# A nanobody against a Streptomyces I42 family protease inhibitor

The starting design is a nanobody that lays its CDR3 along the strands of an I42 family protease inhibitor protein from Streptomyces, while CDR1 and CDR2 cover an adjoining, largely hydrophobic patch.

Target: MTREGPTSEVTAFGGSVVIQLPESPTTGYRWELEGENDRVHIASSTFEEIRHAERLAGGGGMRIVRLDVIGAEPLRLGFALRRQWDTEPIERRVVVVTFAD

Starting nanobody: QVQLVESGGGLVQAGGSLRLSCAASGRTLDYYIIGWFRQAPGKEREIVGAIFFFVGIPYYADSVRGRVTISRDYAQNTVYLQMNSLKPEDTAVYYCAADNGFAIGSGRPPSSFDYWGQGTQVTVSS

The two are predicted to dock like this:
């Protein structure tokens, strides 16, 4: 069963959006943007480890996704957390991008 | 709960500089976005900029781009707003705010921020 995670809303004036998503890559779970969308380009996806936090499991941190987005209509971006071999994610999150005039 | 306290406001002459601080207590800000907002007399509250506290990636509103820097001290749980080349139109009460969201674009609405400081007055004289 896939968990429905939070939704975050942002406004994009210059077409850039930065997203941070909690991740433990040593478990094999990775966040990925769902679907193909001509309005969205992934400029980078990097992992930043949390080293000083009260993290007992180790290997945890943040997946940082930088996106370039275009257009004027609201854009709904879905992210899914799964292992490469899974068919179903364990969590989904949504970012809603609006464009100011 | 997150509690935010701004400091560093005051009176400064046009062309001068100020550094504002936003100290947080209650919990770590690892998953928080910290925003700086301002409200001039008779105007609505507007964003100045924001930062992902964990990674230190900032965003700046166009009205202040090039004149401000947002940074953080991870160990002290504190965010800073350095303002340079101040103008009389920068006169406002400055607020920091915390949001448990996970995305930053070129702006975020004030309504998305859950925790707010009491504000610190910045007055820029001509």
């Amino acid at each position: 069963m896939t968990r429905e995670g939070p939704t975050s809303e942002v406004t994009a004036f210059g077409g850039s959006v930065v997203i941070q998503l909690p991740e433990s890559p040593t478990t094999g779970y990775r966040w990925e943007l769902e679907g193909e969308n001509d309005r969205v380009h992934i400029a980078s996806s990097t992992f930043e480890e949390i080293r000083h936090a009260e993290r007992l499991a180790g290997g945890g941190g943040m997946r940082i996704v930088r996106l370039d987005v275009i257009g004027a209509e609201p854009l709904r971006l879905g992210f899914a957390l799964r292992r490469q071999w899974d068919t179903e994610p364990i969590e989904r999150r949504v970012v809603v991008v609006t464009f100011a005039d | 709960q997150v509690q935010l306290v701004e400091s560093g406001g005051g009176l400064v002459q046009a062309g001068g500089s100020l550094r504002l601080s936003c100290a947080a207590s209650g919990r770590t800000l690892d998953y928080y976005i910290i925003g700086w907002f301002r409200q001039a007399p008779g105007k609505e509250r507007e964003i100045v900029g924001a930062i992902f506290f964990f990674v230190g990636i900032p965003y700046y509103a166009d009205s202040v781009r090039g004149r401000v820097t947002i940074s953080r001290d991870y160990a002290q749980n504190t965010v800073y707003l350095q303002m340079n080349s101040l103008k009389p139109e920068d006169t406002a009460v400055y607020y920091c705010a915390a949001d448990n969201g996970f995305a930053i674009g070129s702006g975020r609405p004030p309504s998305s921020f859950d925790y707010w400081g009491q504000g610190t007055q910045v007055t820029v004289s001509s």

Numbering is sequential along each chain, with no antibody scheme applied. CDR3 makes backbone hydrogen bonds from Phe102 to target Gln20, from Ile104 to target Val18, and from Ser106 and Gly107 to target Thr11. In CDR2, Phe52 lies on target residues 18 to 20, Phe54 on target Ile50 and Met62, and Val55 and Ile57 on target Ile64.

All structures and effects on binding here are computed, not measured. Each variant is built on the current lead, initially the starting design, and compared with it.

## G105L

Gly105 in CDR3 only grazes target Val10, Thr11, Ser16 and Val17. G105L is predicted to be strongly unfavorable for binding. The variant cannot be placed on the target with confidence. Probably the loop runs too close to these strands to fit a leucine, or needs the backbone freedom of glycine.

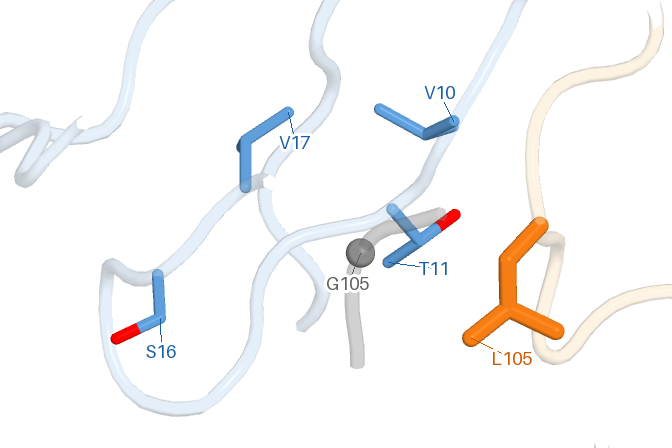
G105L overlaid on the earlier pose near target Val10, Thr11, Ser16 and Val17, with the old side chain gray, the new one orange and target residues blue. These views use one predicted model apiece and draw its polar contacts as dashes; only those that persist from model to model count as bonds in the text.

## F52M/S106G

Phe52 rests on target Val18, Ile19 and Gln20, while Ser106 hydrogen-bonds to the backbone of target Thr11, Ala12 and Phe13 and packs against the latter two. The pair appears highly beneficial to predicted binding and becomes the current lead.

Met52 keeps target Val18 and Gln20, and Gly106 keeps just the backbone bond to Thr11. In CDR1, Thr28 and Asp30 now reach target His52, and Asp30 also touches Ile50. Shedding bulk may let the nanobody settle better, though neither mutation can be credited alone.

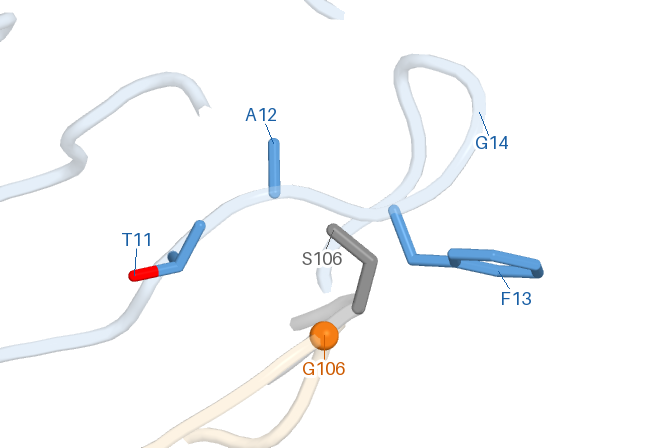
S106G beside target Thr11, Ala12, Phe13 and Gly14.

## F54Q

In the current lead, Phe54 contacts target Glu48, Ile50, Met62 and Ile64. With F54Q, modelled binding comes out much weaker. Gln54 retains only target Ile50 and Met62, and the new CDR1 contacts disappear. A flexible polar amide is presumably a poor cover for this greasy patch.

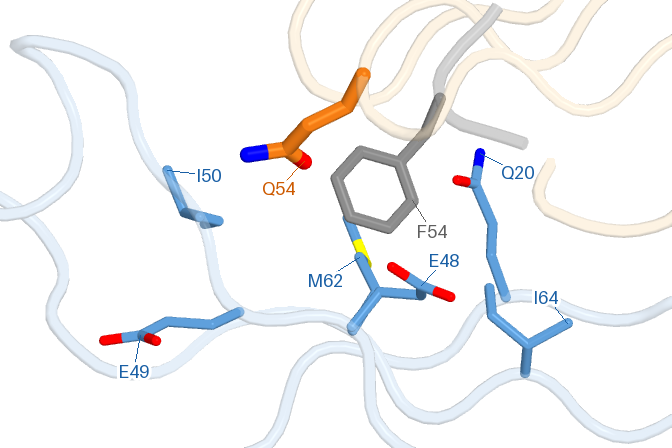
F54Q with target Glu48, Ile50, Met62 and Ile64.

## G106A

Gly106 touches the target only through its backbone bond to Thr11. When you put G106A into the binder, predicted affinity falls sharply. Ala106 keeps that bond and adds packing on target Thr11, Ala12 and Phe13, but Phe102 loses a hydrogen bond to target Ser8. Even a methyl group may shift the loop unhelpfully, which would fit the earlier gain when serine was removed.

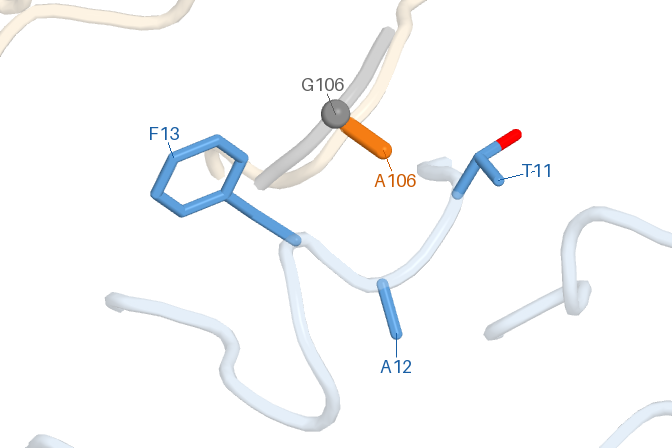
G106A next to target Thr11, Ala12 and Phe13.

## F102I

Phe102 sits among target Pro6, Thr7, Ser8, Gln20, Leu21, Arg93 and Val95, with backbone-mediated hydrogen bonds to Ser8 and Gln20. F102I is computed to be unfavorable for binding. Ile102 keeps the Gln20 bond but packs only against Arg93 and Val95, and binder Arg108 loses its bonds to target Ser8 and Glu9. The shorter, branched side chain seems to fill this site less completely than the ring.

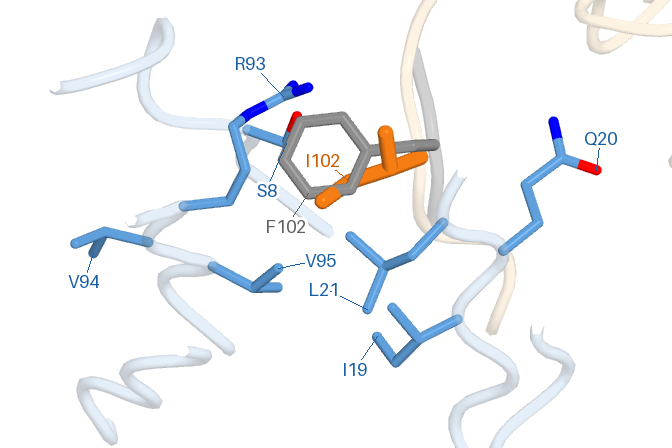
F102I among target Ser8, Gln20, Leu21, Arg93 and Val95.

## Y31E

Tyr31 in CDR1 leans on target Ile50 and Met62. Y31E appears beneficial to binding in the model and is carried forward. Glu31 touches only Met62, while its neighbor Asp30 gains a backbone-mediated hydrogen bond to target Gln20. Removing the ring may help CDR1 make that bond; no salt bridge is seen that would credit the new charge.

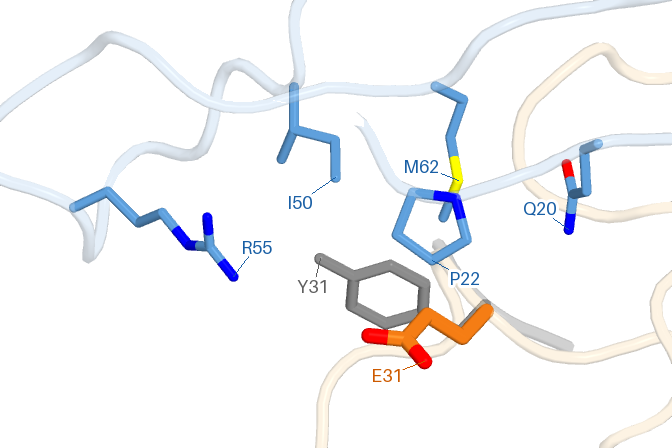
Y31E with target Gln20, Pro22, Ile50, Arg55 and Met62.

## T28S/F54Y/I57T

Thr28 touches target His52, Phe54 covers the patch around target Ile50 and Ile64, and Ile57 rests on target Val18. With these three mutations, predicted binding comes out far weaker than for the current lead.

Ser28 and Thr57 make no lasting contact, and Tyr54 loses target Glu48 and Ile64. Each change makes a packing residue more polar, a plausible cost on this surface, but their shares cannot be separated.

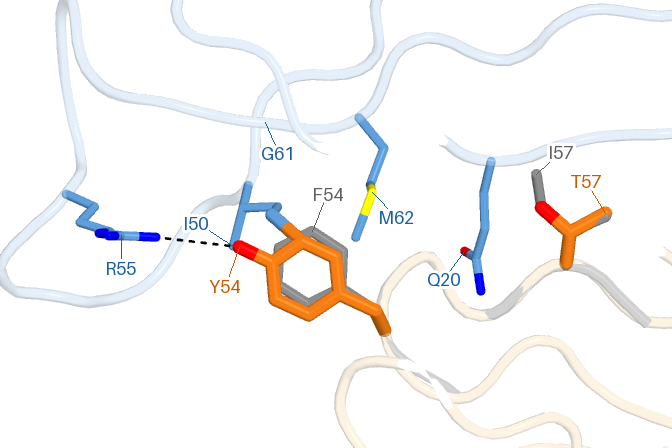
F54Y and I57T, with the old binder overlaid on the new pose, and target Gln20, Ile50, Arg55 and Met62.

## E31Y/F102I/G107P

Glu31 touches target Met62, Phe102 fills its site between target Pro6 and Val95, and Gly107 bonds to the backbone of target Thr11. When you put all three mutations into the binder, computed affinity holds, and the current lead stays.

Tyr31 packs on target Pro22, Ile50 and Met62, and Ile102 on Ser8, Arg93 and Val95. Pro107, which has no amide hydrogen, gives up the Thr11 bond and meets target Phe13, to which Gly105 now makes a backbone bond. Since Tyr31 and Ile102 each fared worse in single comparisons, this rearrangement may be compensating.

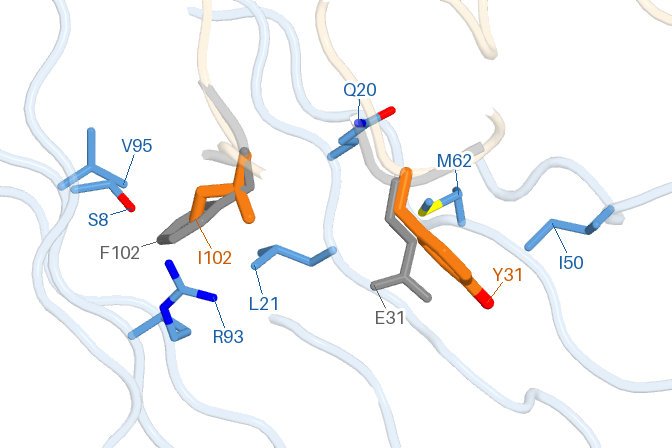
F102I and E31Y with target Ser8, Gln20, Ile50, Met62, Arg93 and Val95.

## G101Y/F102L

Gly101 just brushes target Ser8, next to the extensively packed Phe102. The combination is predicted to be very unfavorable for binding. No reliable pose emerges. A tyrosine might crowd the strand at Ser8 while leucine underfills the neighboring site, but that is conjecture.

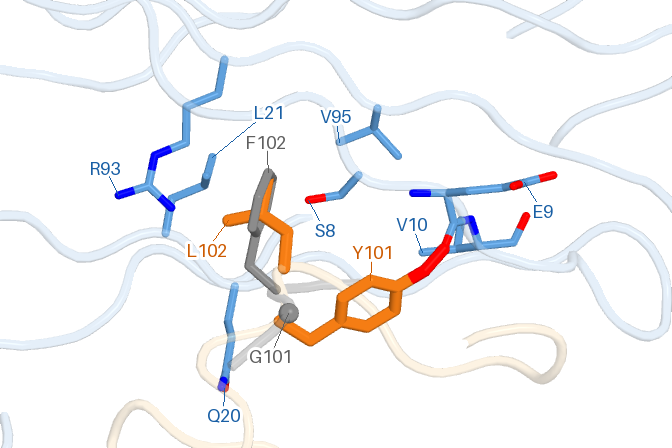
F102L and G101Y near target Ser8, Glu9, Leu21, Arg93 and Val95.

## V55A/G101A/G107R

Val55 packs against target Ile64, Gly101 skims target Ser8, and Gly107 bonds to target Thr11. Together the mutations appear beneficial to modelled binding, and this variant becomes the current lead.

All three new residues touch the target only lightly. Binder Tyr59 picks up target Phe13, but the Thr11 bond from position 107 goes, as does some packing by Asp30, Glu31 and Ala103. The contacts do not explain the gain; replacing two glycines might steady CDR3.

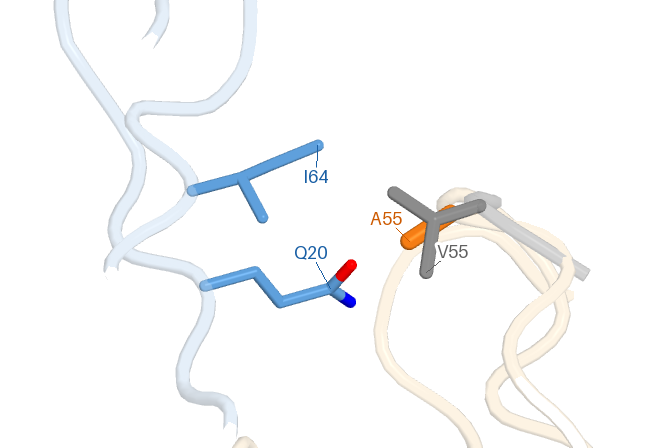
V55A near target Gln20 and Ile64.

## A101T/F102L

Ala101 makes only glancing contact with target Ser8, and Phe102 still has its full set of partners. With A101T/F102L, computed binding comes out much weaker. Thr101 gains a hydrogen bond to Ser8, but Leu102 loses packing on target Pro6, Thr7, Gln20 and Val95. The added bond probably cannot repay that loss, though threonine could carry its own cost.

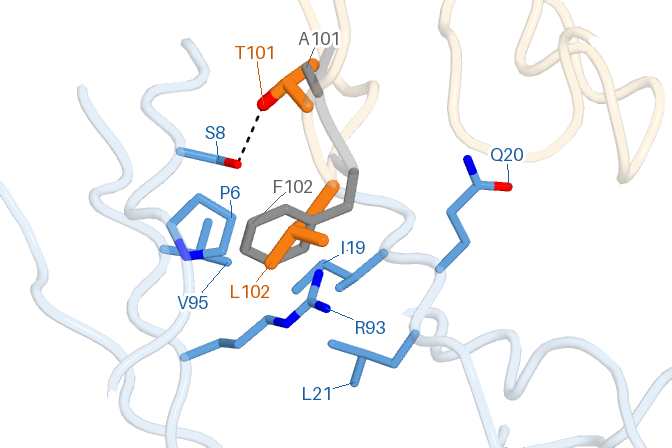
F102L and A101T with target Pro6, Ser8, Gln20, Leu21, Arg93 and Val95.

## Y59L

Tyr59 in CDR2 lies against target Phe13. When you put Y59L into the binder, predicted affinity drops steeply. Leu59 still reaches Phe13, but binder Phe54 loses target Ile64 and Phe102 stops packing on target Gln20. The tyrosine may be a better partner for the target's ring, or may help hold the binding loops in position.

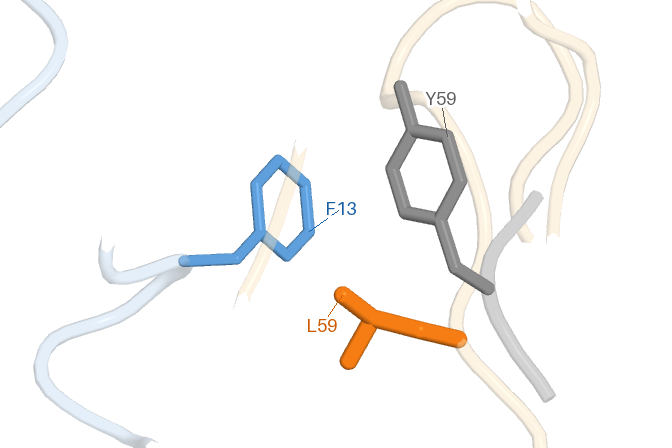
Y59L against target Phe13.

## M52Y/G105M/R108N

Met52 packs on target Gln20, Gly105 passes close to target Val10, Thr11, Phe13 and Ser16, and Arg108 grazes target Glu9 and Val10. This set is expected to be highly unfavorable for binding. The pose becomes uncertain. Given the leucine result, a large side chain at binder position 105 is the natural suspect, although the other mutations may contribute.

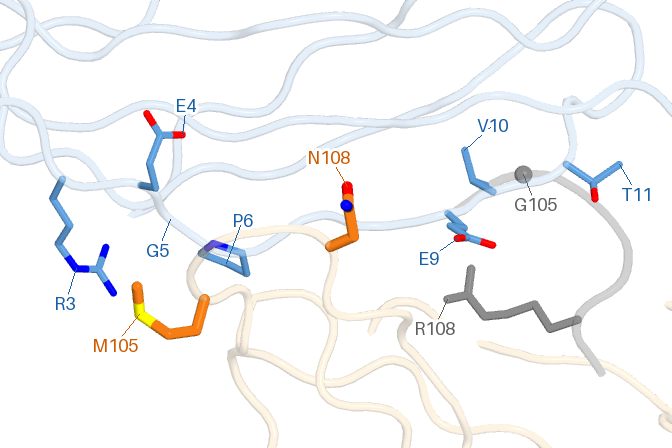
G105M and R108N overlaid on the earlier pose, with target Pro6, Glu9, Val10 and Thr11.

## M52A/F102L/G106D

Met52 and Phe102 both touch target Gln20, Phe102 as part of its larger site, and Gly106 bonds to target Thr11. The trio appears severely detrimental to predicted binding. There is no trustworthy pose to inspect. Two side chains shrink while a charged one enters where even alanine was costly, so several causes are plausible.

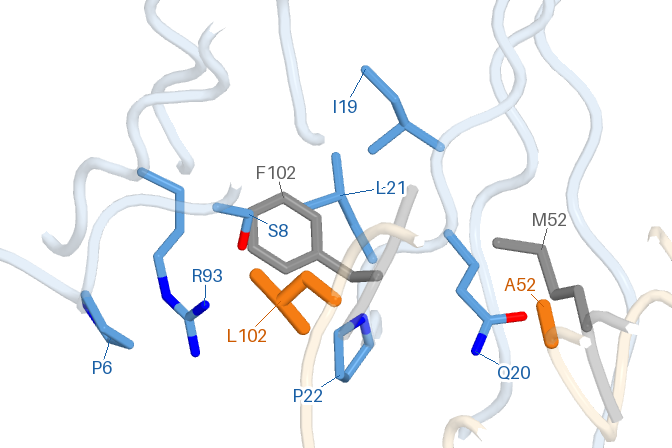
F102L and M52A with target Pro6, Ser8, Ile19, Gln20, Leu21 and Arg93.

## F102I/I104L

Phe102 and Ile104 pair with the backbone of target Gln20 and Val18, and the phenyl ring reaches across to target residues 6 to 8. With F102I/I104L, modelled binding comes out far weaker than for the current lead.

Both of those backbone bonds survive, but Ile102 packs only on target Leu21, Arg93 and Val95. Lost ring contacts probably matter, and leucine may suit the extended backbone at 104 less well than beta-branched isoleucine.

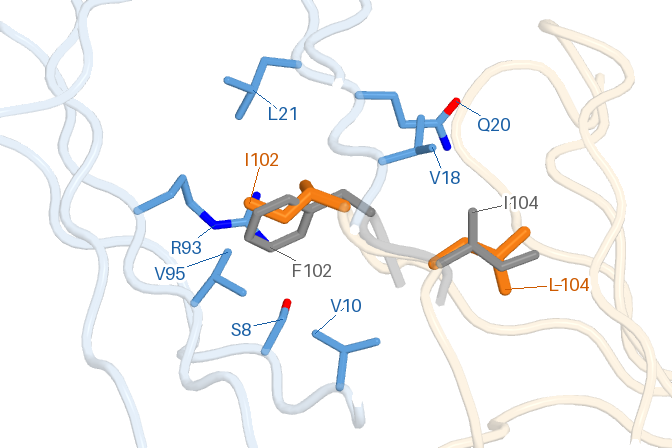
F102I and I104L with target Ser8, Val18, Gln20, Leu21, Arg93 and Val95.

## I57L/F102M

Ile57 rests on target Val18, and Phe102 spans the site from target Pro6 to Val95. When you put I57L/F102M into the binder, computed affinity falls a long way. Leu57 keeps Val18, though binder Phe54 loses target Ile64. Met102 preserves both hydrogen bonds but packs only on target Leu21 and Arg93, making the missing ring the likelier cause.

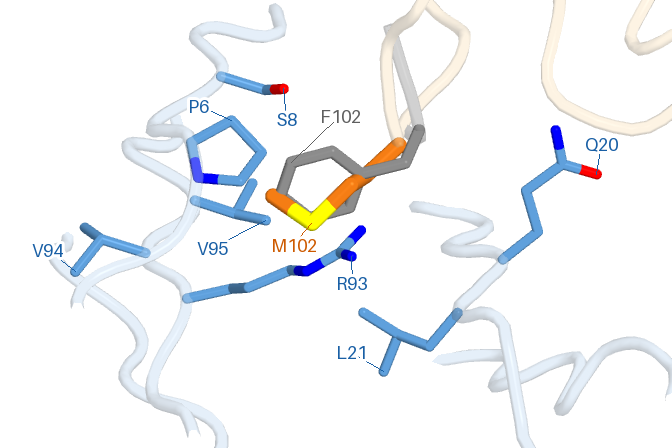
F102M among target Pro6, Ser8, Gln20, Leu21, Arg93 and Val95.

## D30W/I57Y

Asp30 has a backbone-mediated hydrogen bond to target Gln20, and Ile57 touches target Val18. D30W/I57Y is predicted to be neutral for binding and is not carried forward. Both contacts persist, while Trp30 adds target Ile50 and His52 and Tyr57 adds target Arg66. Phe102, however, stops packing on Gln20. There seems to be room for rings at these positions, but the extra contact brings no net benefit.

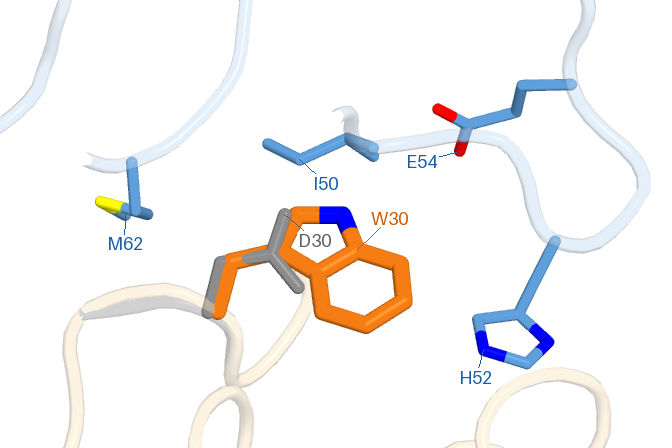
D30W with target Ile50, His52, Glu54 and Met62.

## F102K

Phe102 packs against seven target residues, including Leu21, Arg93 and Val95. F102K appears strongly detrimental to binding in the model. Lys102 packs only on target Pro6 and makes a backbone-mediated bond to Arg93, while the bonds from Ile104 to target Val18 and Gly106 to target Thr11 are lost. A positive charge in a largely nonpolar site beside an arginine likely dislodges CDR3.

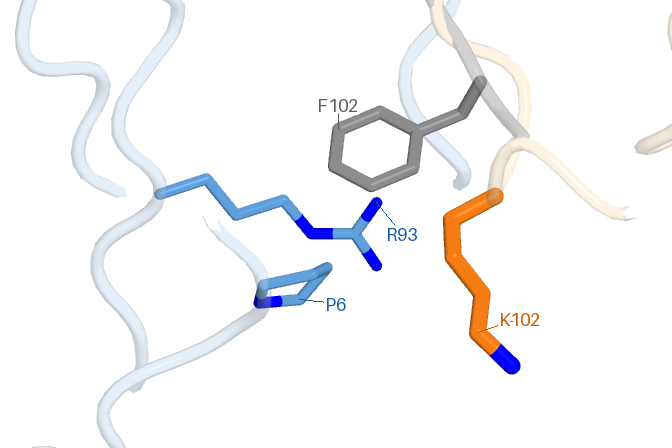
F102K, with the old binder overlaid on the new pose, beside target Pro6 and Arg93.

## F54Q

The current lead now carries Glu31, Ala55, Ala101 and Arg107, and its Phe54 still contacts target Glu48, Ile50, Met62 and Ile64. With F54Q in this background, predicted binding comes out much weaker. This time no dependable pose is found, again suggesting that the patch needs a nonpolar partner.

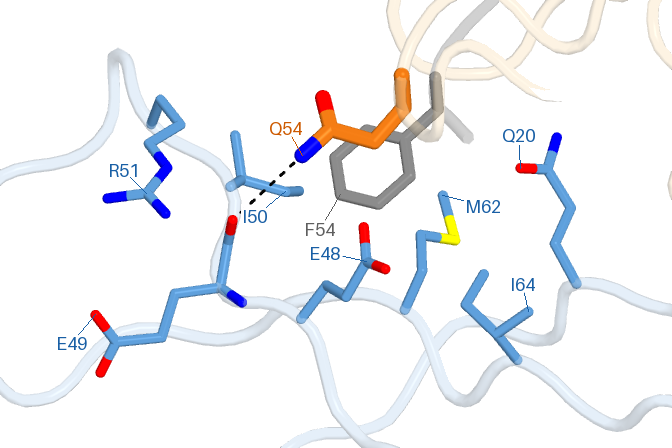
F54Q with target Gln20, Glu48, Ile50, Met62 and Ile64.

## The best design and what the target wants

The best design carries Y31E/F52M/V55A/G101A/S106G/G107R. It is predicted to bind far better than the start, with a confidently modelled interface.

Final nanobody: QVQLVESGGGLVQAGGSLRLSCAASGRTLDEYIIGWFRQAPGKEREIVGAIMFFAGIPYYADSVRGRVTISRDYAQNTVYLQMNSLKPEDTAVYYCAADNAFAIGGRRPPSSFDYWGQGTQVTVSS

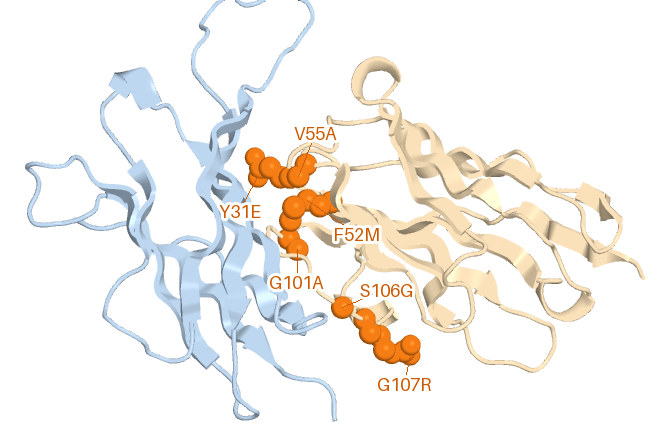
The whole final complex, with the target pale blue, the binder pale orange and side chains that differ from the start as orange spheres.

The predictions favor a CDR3 that pairs its backbone with the target, from binder positions 102, 104 and 106 to target Gln20, Val18 and Thr11. They favor glycine at 105 and 106, where the loop appears to have little room.

They also favor three aromatic binder residues: Phe102 in the site lined by target Pro6, Leu21, Arg93 and Val95, Phe54 on the patch of target Ile50, Met62 and Ile64, and Tyr59 against target Phe13. Every replacement at these positions accompanied a predicted loss, except Ile102 together with Tyr31 and Pro107. Binder positions 30, 31, 57 and 107 seem more accommodating, with glutamate preferred over tyrosine at 31, while Met52, Ala55, Ala101 and Arg107 are supported only in combination.

The predictions argue against side chains at 105 or 106, polar residues at 54, a positive charge at 102, and trading the three rings for aliphatic groups. Throughout, they reward keeping these anchors seated more than simply adding contacts.